# Nanobody mutations against Erythrobacter MASP

Target, MASP from Erythrobacter (possibly a single domain): MKTFMIATGLALASLAAPQVAFAQDQQGSAGIIVSGEFQKNWDRGNQLEAEGLSDLQKAQRDLVKHSAAVVNAQDLRDTSLSRAENAQAAFQSLAARPFVGDAEEARDWAKQAERLSSDWEKFSERSEKGARDLEKAQDRQNDAQDAVQKAEAKIEEGRALKAEAERASRRQARI

Starting nanobody: QVQLQESGGGLVQPGGSLRLSCAASGTIASIDFVGWYRQAPGKERELVASIGNTIYGAYAESVEGRFTISRDNVKNTLYLQMNSLKPEDTAMYYCRDLNATSWGQGTQVTVSS

Computed backbone of the complex, before any changes:
């Protein structure tokens, strides 16, 4: 499996007892207690963060894959175009000269013309395939980039929800 | 168009470290995704690390845990910190906007046993 890995640290949550306990440890900051009425929001934030981290890992794998496909398609298009242009020029140079010779020489001329025109067609088709492959790969790379950005926003939203719940719980505990 | 120029390559022993730099002619923050590619002799180019506008880098499996990509939008520079280098890391290294169509000259990294 080809995988880009993100380095993530995960603090494991301790299970919270019902609202009668004041020293419960959640996956928040050290020493911070999230009260029961804020627990639901904290849990939603934690779930969102975990989903975002999973989404990010998948999107990053896709990004690597499609970035490689973009490079490969660019190389196919450009090298095939160069070869097609060379074959075209060679064919046109051959065709521009009046043929002068015997029947054997005419047959050899025709074989060379056929080979050059065949190469010109073959590499033109490969270049067009490379261009189509490039467009598809660029679209998929863009989709992977968008998926990375969406996953990162989800992670940040989850972290913000956890932090808000922790702050609200601290404010209430100070009554 | 932002032009990117690689530097910081060199010769290093196995297990050593290098830090590659990628200087931008324009504002690197305008590039949504930028990355480091490498090409070993006789092999295809591969993406080894990429980074968007956040701190989360993506890495090829072959370099995971050893390489760290970062961008400094104030200094207008992309970095690749390469630790625990192996002979198979020997390649020409390129930085590029993931959406670009051209390549710079690259910077050579050689890890000799």
């Amino acid at each position: 499996m080809k995988t880009f890995m993100i380095a993530t640290g995960l603090a494991l949550a301790s299970l919270a007892a019902p609202q009668v306990a004041f020293a419960q440890d959640q996956q928040g900051s050290a020493g911070i207690i999230v009260s029961g009425e804020f627990q639901k929001n904290w849990d939603r934030g934690n779930q969102l963060e975990a989903e975002g981290l999973s989404d990010l890992q998948k999107a990053q794998r896709d990004l690597v894959k499609h970035s490689a496909a973009v490079v490969n398609a660019q190389d196919l298009r450009d090298t095939s175009l160069s070869r097609a242009e060379n074959a075209q020029a060679a064919f046109q140079s051959l065709a521009a000269r009046p043929f002068v010779g015997d029947a054997e020489e005419a047959r050899d001329w025709a074989k060379q013309a056929e080979r050059l025109s065949s190469d010109w067609e073959k590499f033109s088709e490969r270049s067009e395939k490379g261009a189509r492959d490039l467009e598809k790969a660029q679209d998929r790379q863009n989709d992977a980039q968008d998926a990375v950005q969406k996953a990162e926003a989800k992670i940040e939203e989850g972290r913000a929800l956890k932090a808000e719940a922790e702050r609200a719980s601290r404010r209430q505990a100070r009554i | 168009q932002v032009q990117l120029q690689e530097s910081g390559g060199g010769l290093v022993q196995p297990g050593g470290s290098l830090r590659l730099s990628c200087a931008a002619s324009g504002t690197i923050a305008s590039i949504d995704f930028v990355g480091w590619y490498r090409q070993a002799p006789g092999k295809e180019r591969e993406l080894v690390a990429s980074i968007g506008n956040t701190i989360y880098g993506a890495y090829a499996e072959s370099v995971e845990g050893r390489f760290t990509i970062s961008r400094d939008n104030v200094k207008n520079t992309l970095y690749l910190q390469m630790n625990s280098l192996k002979p198979e890391d020997t390649a020409m290294y390129y930085c590029r906007d993931l959406n670009a169509t051209s390549w710079g000259q690259g910077t050579q990294v050689t890890v000799s046993s």

The site lay on two helical stretches of the target, Leu56 to Asp75 and Gln141 to Arg159, where leucines and valines sat among polar side chains. The nanobody engaged it with all three CDR loops and with framework residues Tyr37, Leu47 and Trp103.

Numbering is sequential along each chain, not by an antibody scheme. Every structure and binding outcome here was computed, not measured. Each variant was compared with its parent, the best design up to that point.

## T54Q+A58N+Y59M+T101Y

This variant ranked far lower than the starting design and could not be placed reliably on the target. In the parent, CDR2 Thr54 hydrogen-bonded to target Glu152 and Ala58 rested against target Gln60, while Tyr59 and Thr101 made little contact. Longer side chains at 54 and 58 may have fitted poorly.

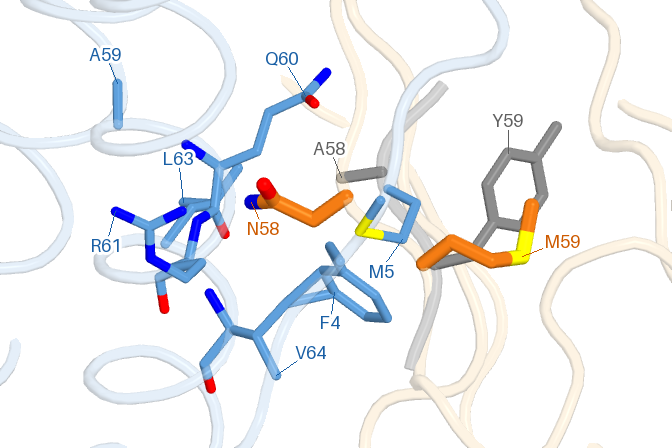
A58N and Y59M overlaid on the parent pose near target Gln60 and Val64, with old side chains gray, new ones orange and target residues blue. The close-ups each come from a single predicted structure, whose polar contacts are dashed; the description keeps to bonds found in a majority of the models.

## F33W+G57E+L98V+N99R

The predicted effect was strongly negative, with no dependable pose. CDR1 Phe33 had lain against target Leu63, Gln145, Val148 and Gln149, and CDR3 Leu98 shared Leu63. Binder Gly57 and Asn99 had hydrogen-bonded to target Gln60 and Gln141, respectively. A larger ring and a shorter aliphatic neighbour may have spoiled the fit around Leu63.

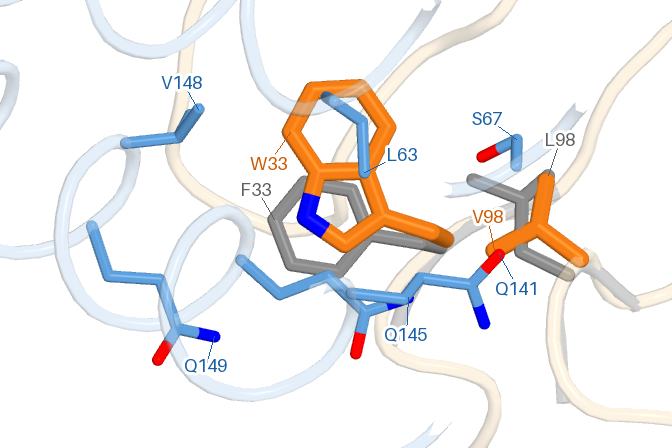
F33W and L98V on the parent pose, with target Leu63, Gln145 and Val148.

## F33Y+Y56K+Y59W+N99G

These mutations were predicted to destabilize the complex greatly, leaving its geometry uncertain. Binder Tyr56 had covered target Leu56, Glu152 and Ile155 and hydrogen-bonded to Arg159. Lysine offers no flat ring and could repel that arginine, while glycine at 99 removed the amide that had reached target Gln141.

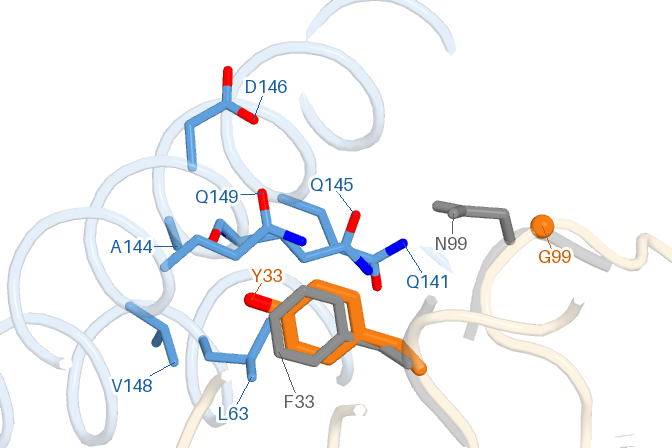
F33Y and N99G on the parent pose, beside target Gln141, Gln145 and Val148.

## S50D+T101I

The pair ranked far lower and yielded no trustworthy complex. Binder Ser50 had only grazed target Leu63, as Thr101 had target Gln74, so lost contacts hardly explain the result. Burying an aspartate charge beside leucine was one possible cost.

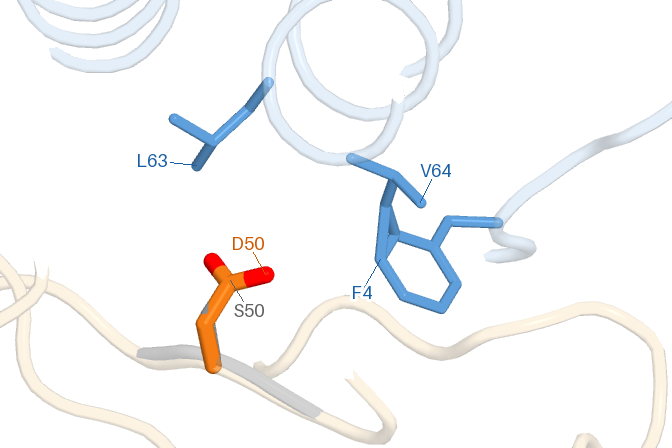
S50D on the parent pose, near target Leu63 and Val64.

## A58M+T101K

This variant was predicted to bind much worse, and its placement was unreliable. Methionine may have been too long where binder Ala58 met target Gln60, although the new lysine at the lightly engaged position 101 could also have mattered.

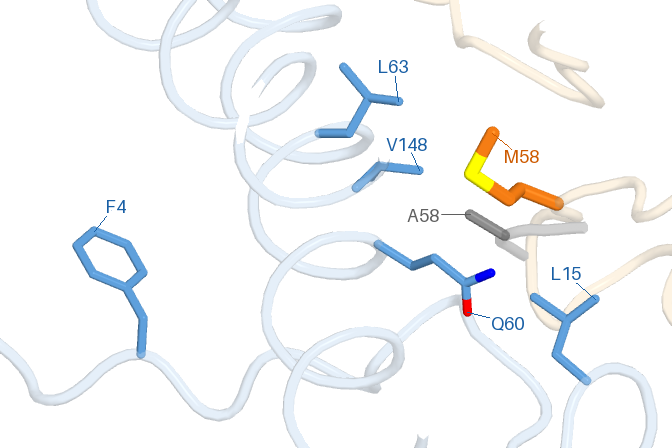
A58M with target Gln60 and Leu63.

## S50Y+I55G

The variant ranked higher and became the parent. Where Ser50 had scarcely reached the target, Tyr50 lay against Gln60 and Leu63 and hydrogen-bonded to Gln60. A ring with a hydroxyl suits such a mixed nonpolar and polar patch. Binder position 55 made no consistent contact before or after, so tyrosine was the likelier contributor, though it was not tested alone.

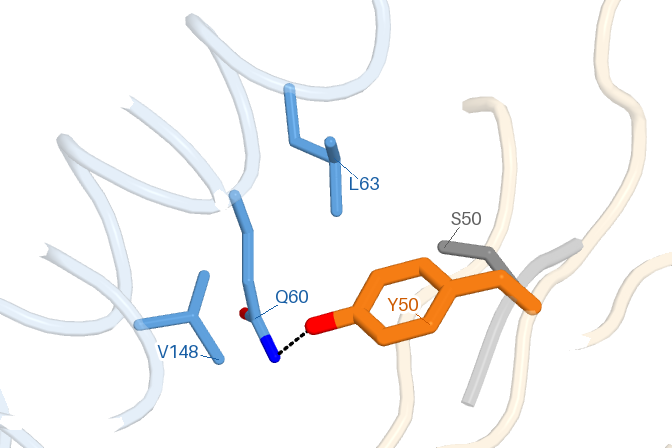
S50Y with target Gln60, Leu63 and Val148.

## F33N+Y56A

Against the new parent, the predicted effect was strongly negative, and no convincing pose emerged. Both mutations removed aromatic rings. Binder Phe33 had covered the target's Leu63 and Val148 patch, while Tyr56 had contacted Leu56 and Glu152 and hydrogen-bonded to Glu156 and Arg159. The small replacements probably buried too little surface.

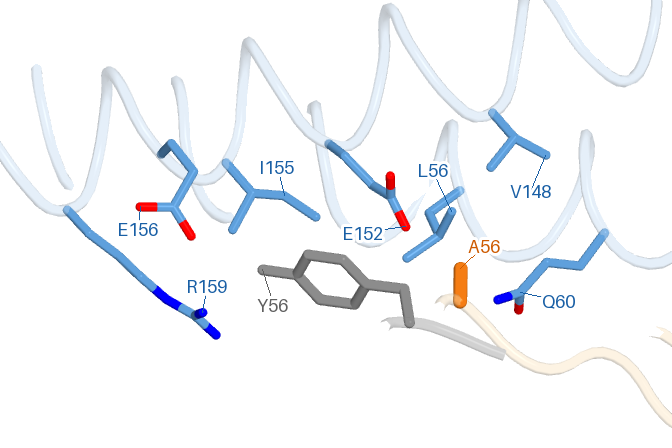
Y56A with target Leu56, Glu152, Glu156 and Arg159.

## Y50L+Y56R+G57Y+A100Y

This combination was predicted to bind far worse, with an unresolved binding mode. Leucine could not reproduce the hydrogen bond from binder Tyr50 to target Gln60, and arginine at 56 brought a like charge toward target Arg159. Bulk was also added at binder Gly57, whose backbone had bonded to Gln60, and at the peripheral Ala100.

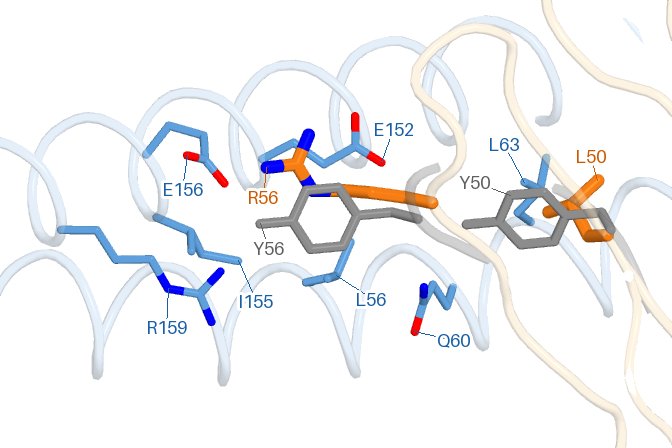
Y56R and Y50L on the parent pose, with target Gln60, Glu152 and Arg159.

## F33H+Y50M+Y56L+R96Q

The variant ranked far lower and lacked a credible pose. Methionine and leucine kept nonpolar character but dropped both tyrosine hydroxyls, and histidine made position 33 more polar. CDR3 Arg96 had hydrogen-bonded to target Gln74, which the shorter glutamine might not reach.

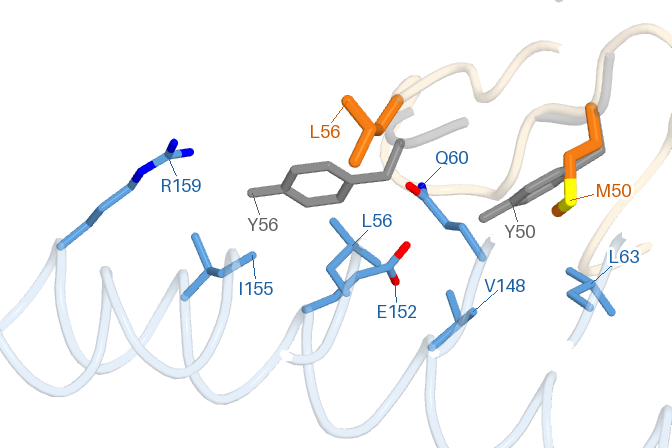
Y56L and Y50M on the parent pose, near target Leu56, Gln60 and Leu63.

## G57S+A58V+L98I+A100L

These changes were predicted to destabilize the complex severely, and the model did not settle on a placement. Binder Gly57 and Ala58 had both met target Gln60, while Leu98 touched Leu63 and bonded to Gln141 through its backbone. Valine and isoleucine branch close to the backbone, which may have crowded these contacts.

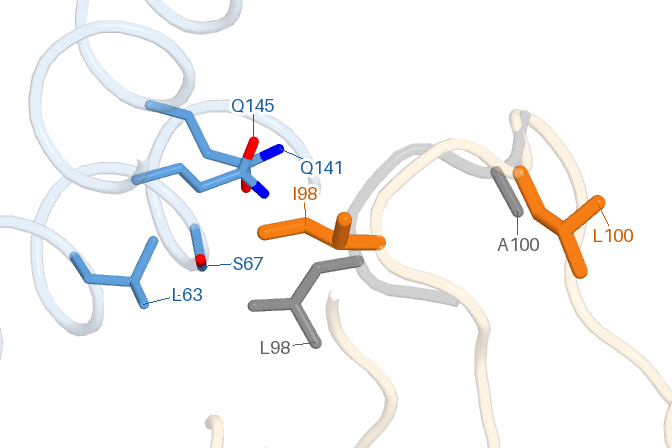
L98I and A100L on the parent pose, with target Leu63 and Gln141.

## Y50R+R96L+L98A+N99D

The predicted effect was again strongly negative, with no reliable structure to inspect. Binder Tyr50 and Leu98 had both covered target Leu63, a role poorly suited to charged arginine or small alanine. Leucine could not replace Arg96's bond to target Gln74, and aspartate lacked the donor group of Asn99, which had bonded to target Gln141 and Gln145.

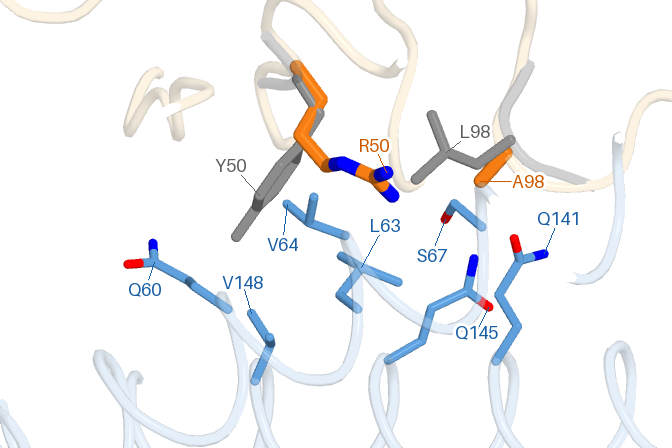
Y50R and L98A on the parent pose, around target Gln60 and Leu63.

## D32S+F33I+G57L+L98Q

This variant was predicted to bind much worse, and its pose remained in doubt. Losing the Phe33 ring and making position 98 polar probably weakened the nonpolar cover over target Leu63. Leucine added bulk at 57, near target Gln60, while binder Asp32 had merely brushed target Gln149.

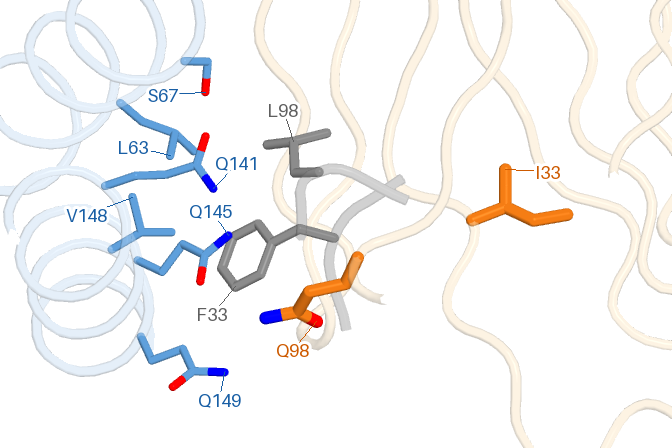
F33I and L98Q on the parent pose, with target Leu63, Val148 and Gln149.

## Y50W+G57L+R96K+A100P

The set ranked far lower, without a well-defined complex. Tryptophan and leucine enlarged two binder residues that had hydrogen-bonded to target Gln60, possibly crowding it. In CDR3, lysine kept Arg96's charge but not its geometry toward target Gln74, and proline may have constrained the loop.

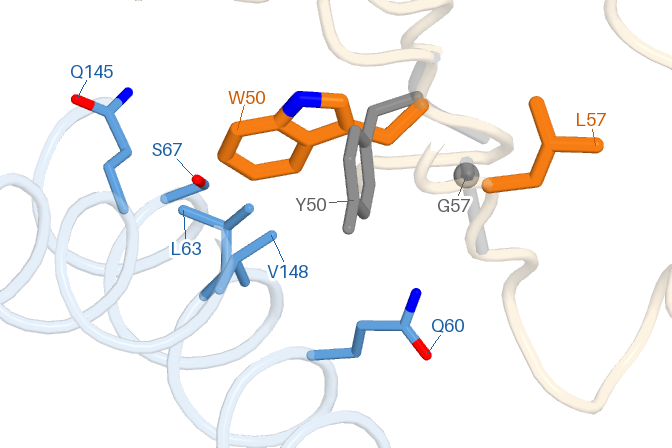
Y50W and G57L on the parent pose, near target Gln60 and Leu63.

## A58I+R96Y

The pair was predicted to destabilize the complex greatly and gave no dependable arrangement. Isoleucine was another enlargement of binder Ala58 against target Gln60, while tyrosine replaced the arginine that had bonded to target Gln74. Either could have been responsible.

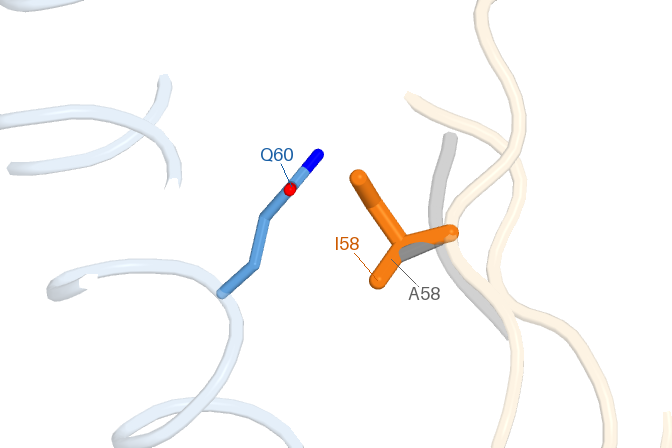
A58I on the parent pose, beside target Gln60.

## D32K+T54S

This variant was predicted to bind better and was carried forward. Binder Ser54 kept threonine's hydrogen bond to target Glu152 but lost its packing there. Lys32, like the aspartate before it, only skimmed target Gln149. These contacts do not explain the gain, although the charge reversal might have suited a site containing Glu152 and Glu156.

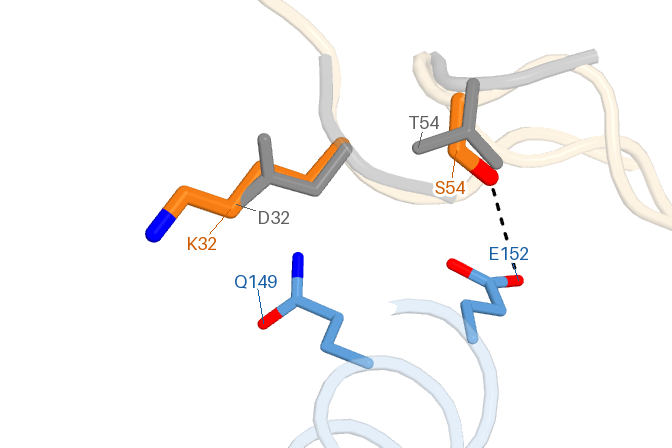
T54S and D32K, with the previous binder overlaid on the new pose, beside target Glu152 and Gln149.

## G52T+G57A+A58G+Y59F

The predicted effect was strongly positive, and all four mutations were kept. Binder Gly52 had made no lasting contact, whereas Thr52 pressed against target Glu152 and hydrogen-bonded to it. Ala57 retained the backbone bond to target Gln60.

The pose also shifted. In the parent, binder residues 57 to 59 had touched the target's N-terminal segment, including Phe4 and Gly9. Those contacts disappeared, leaving Gly58 lightly against Gln60 and Phe59 lightly against Val64. In the framework, Glu44 gained contact with target Asn72, the Arg45 backbone bonded to Asn72, and Leu47 met target Ser67. Hydrogen bonds from binder Tyr50 to Gln60, Ser54 to Glu152 and Asn99 to Gln141 were lost. The gain may have come from this reseating as a whole, and no single mutation can be credited.

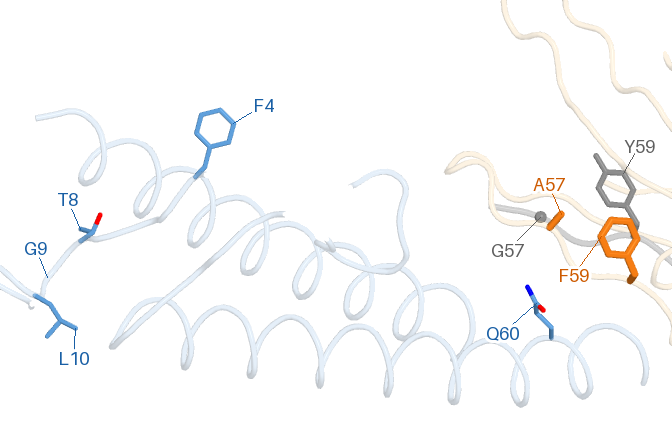
G57A and Y59F with target Phe4, Gly9 and Gln60.

## What the predictions favor at this site

The best design carried D32K+S50Y+G52T+T54S+I55G+G57A+A58G+Y59F. It ranked far higher than the start, and its interface was modelled with confidence.

Final nanobody: QVQLQESGGGLVQPGGSLRLSCAASGTIASIKFVGWYRQAPGKERELVAYITNSGYAGFAESVEGRFTISRDNVKNTLYLQMNSLKPEDTAMYYCRDLNATSWGQGTQVTVSS

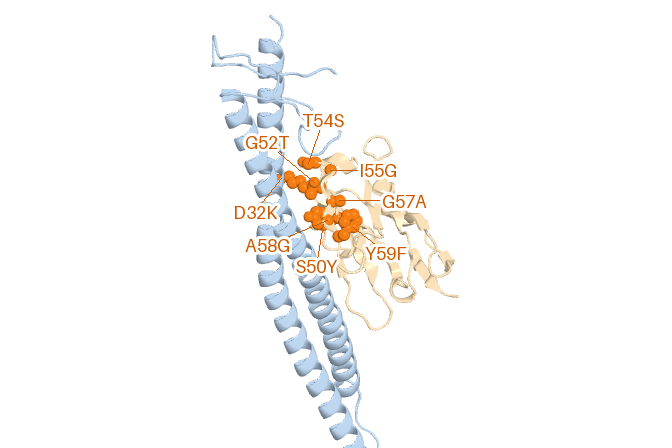
The final complex, target pale blue and binder pale orange, with side chains that differ from the start as orange spheres.

The predictions favored nonpolar cover over target Leu63 from binder Phe33, Tyr50 and Leu98, with Phe33 extending to Val148. Binder Tyr56 supplied a ring for target Leu56 and Ile155 and hydrogen bonds to Glu156 and Arg159. The framework added hydrophobic contacts, with Tyr37 and Trp103 on target Val71 and Leu47 on Val64, plus a salt bridge from Arg45 to target Asp75.

Polar contacts surrounded this core. Small hydroxyl side chains suited target Glu152, with binder Thr52 filling that role in the final design. Binder Arg96 and Asn99 bonded to target Gln74 and Gln145. Near target Gln60, the predictions favored glycine or alanine at binder positions 57 and 58.

They disfavored anything larger at those two positions, as well as replacing Phe33, Tyr50, Tyr56, Arg96, Leu98 or Asn99. Because every variant combined mutations, these cautions are inferences about patterns, not verdicts on single substitutions.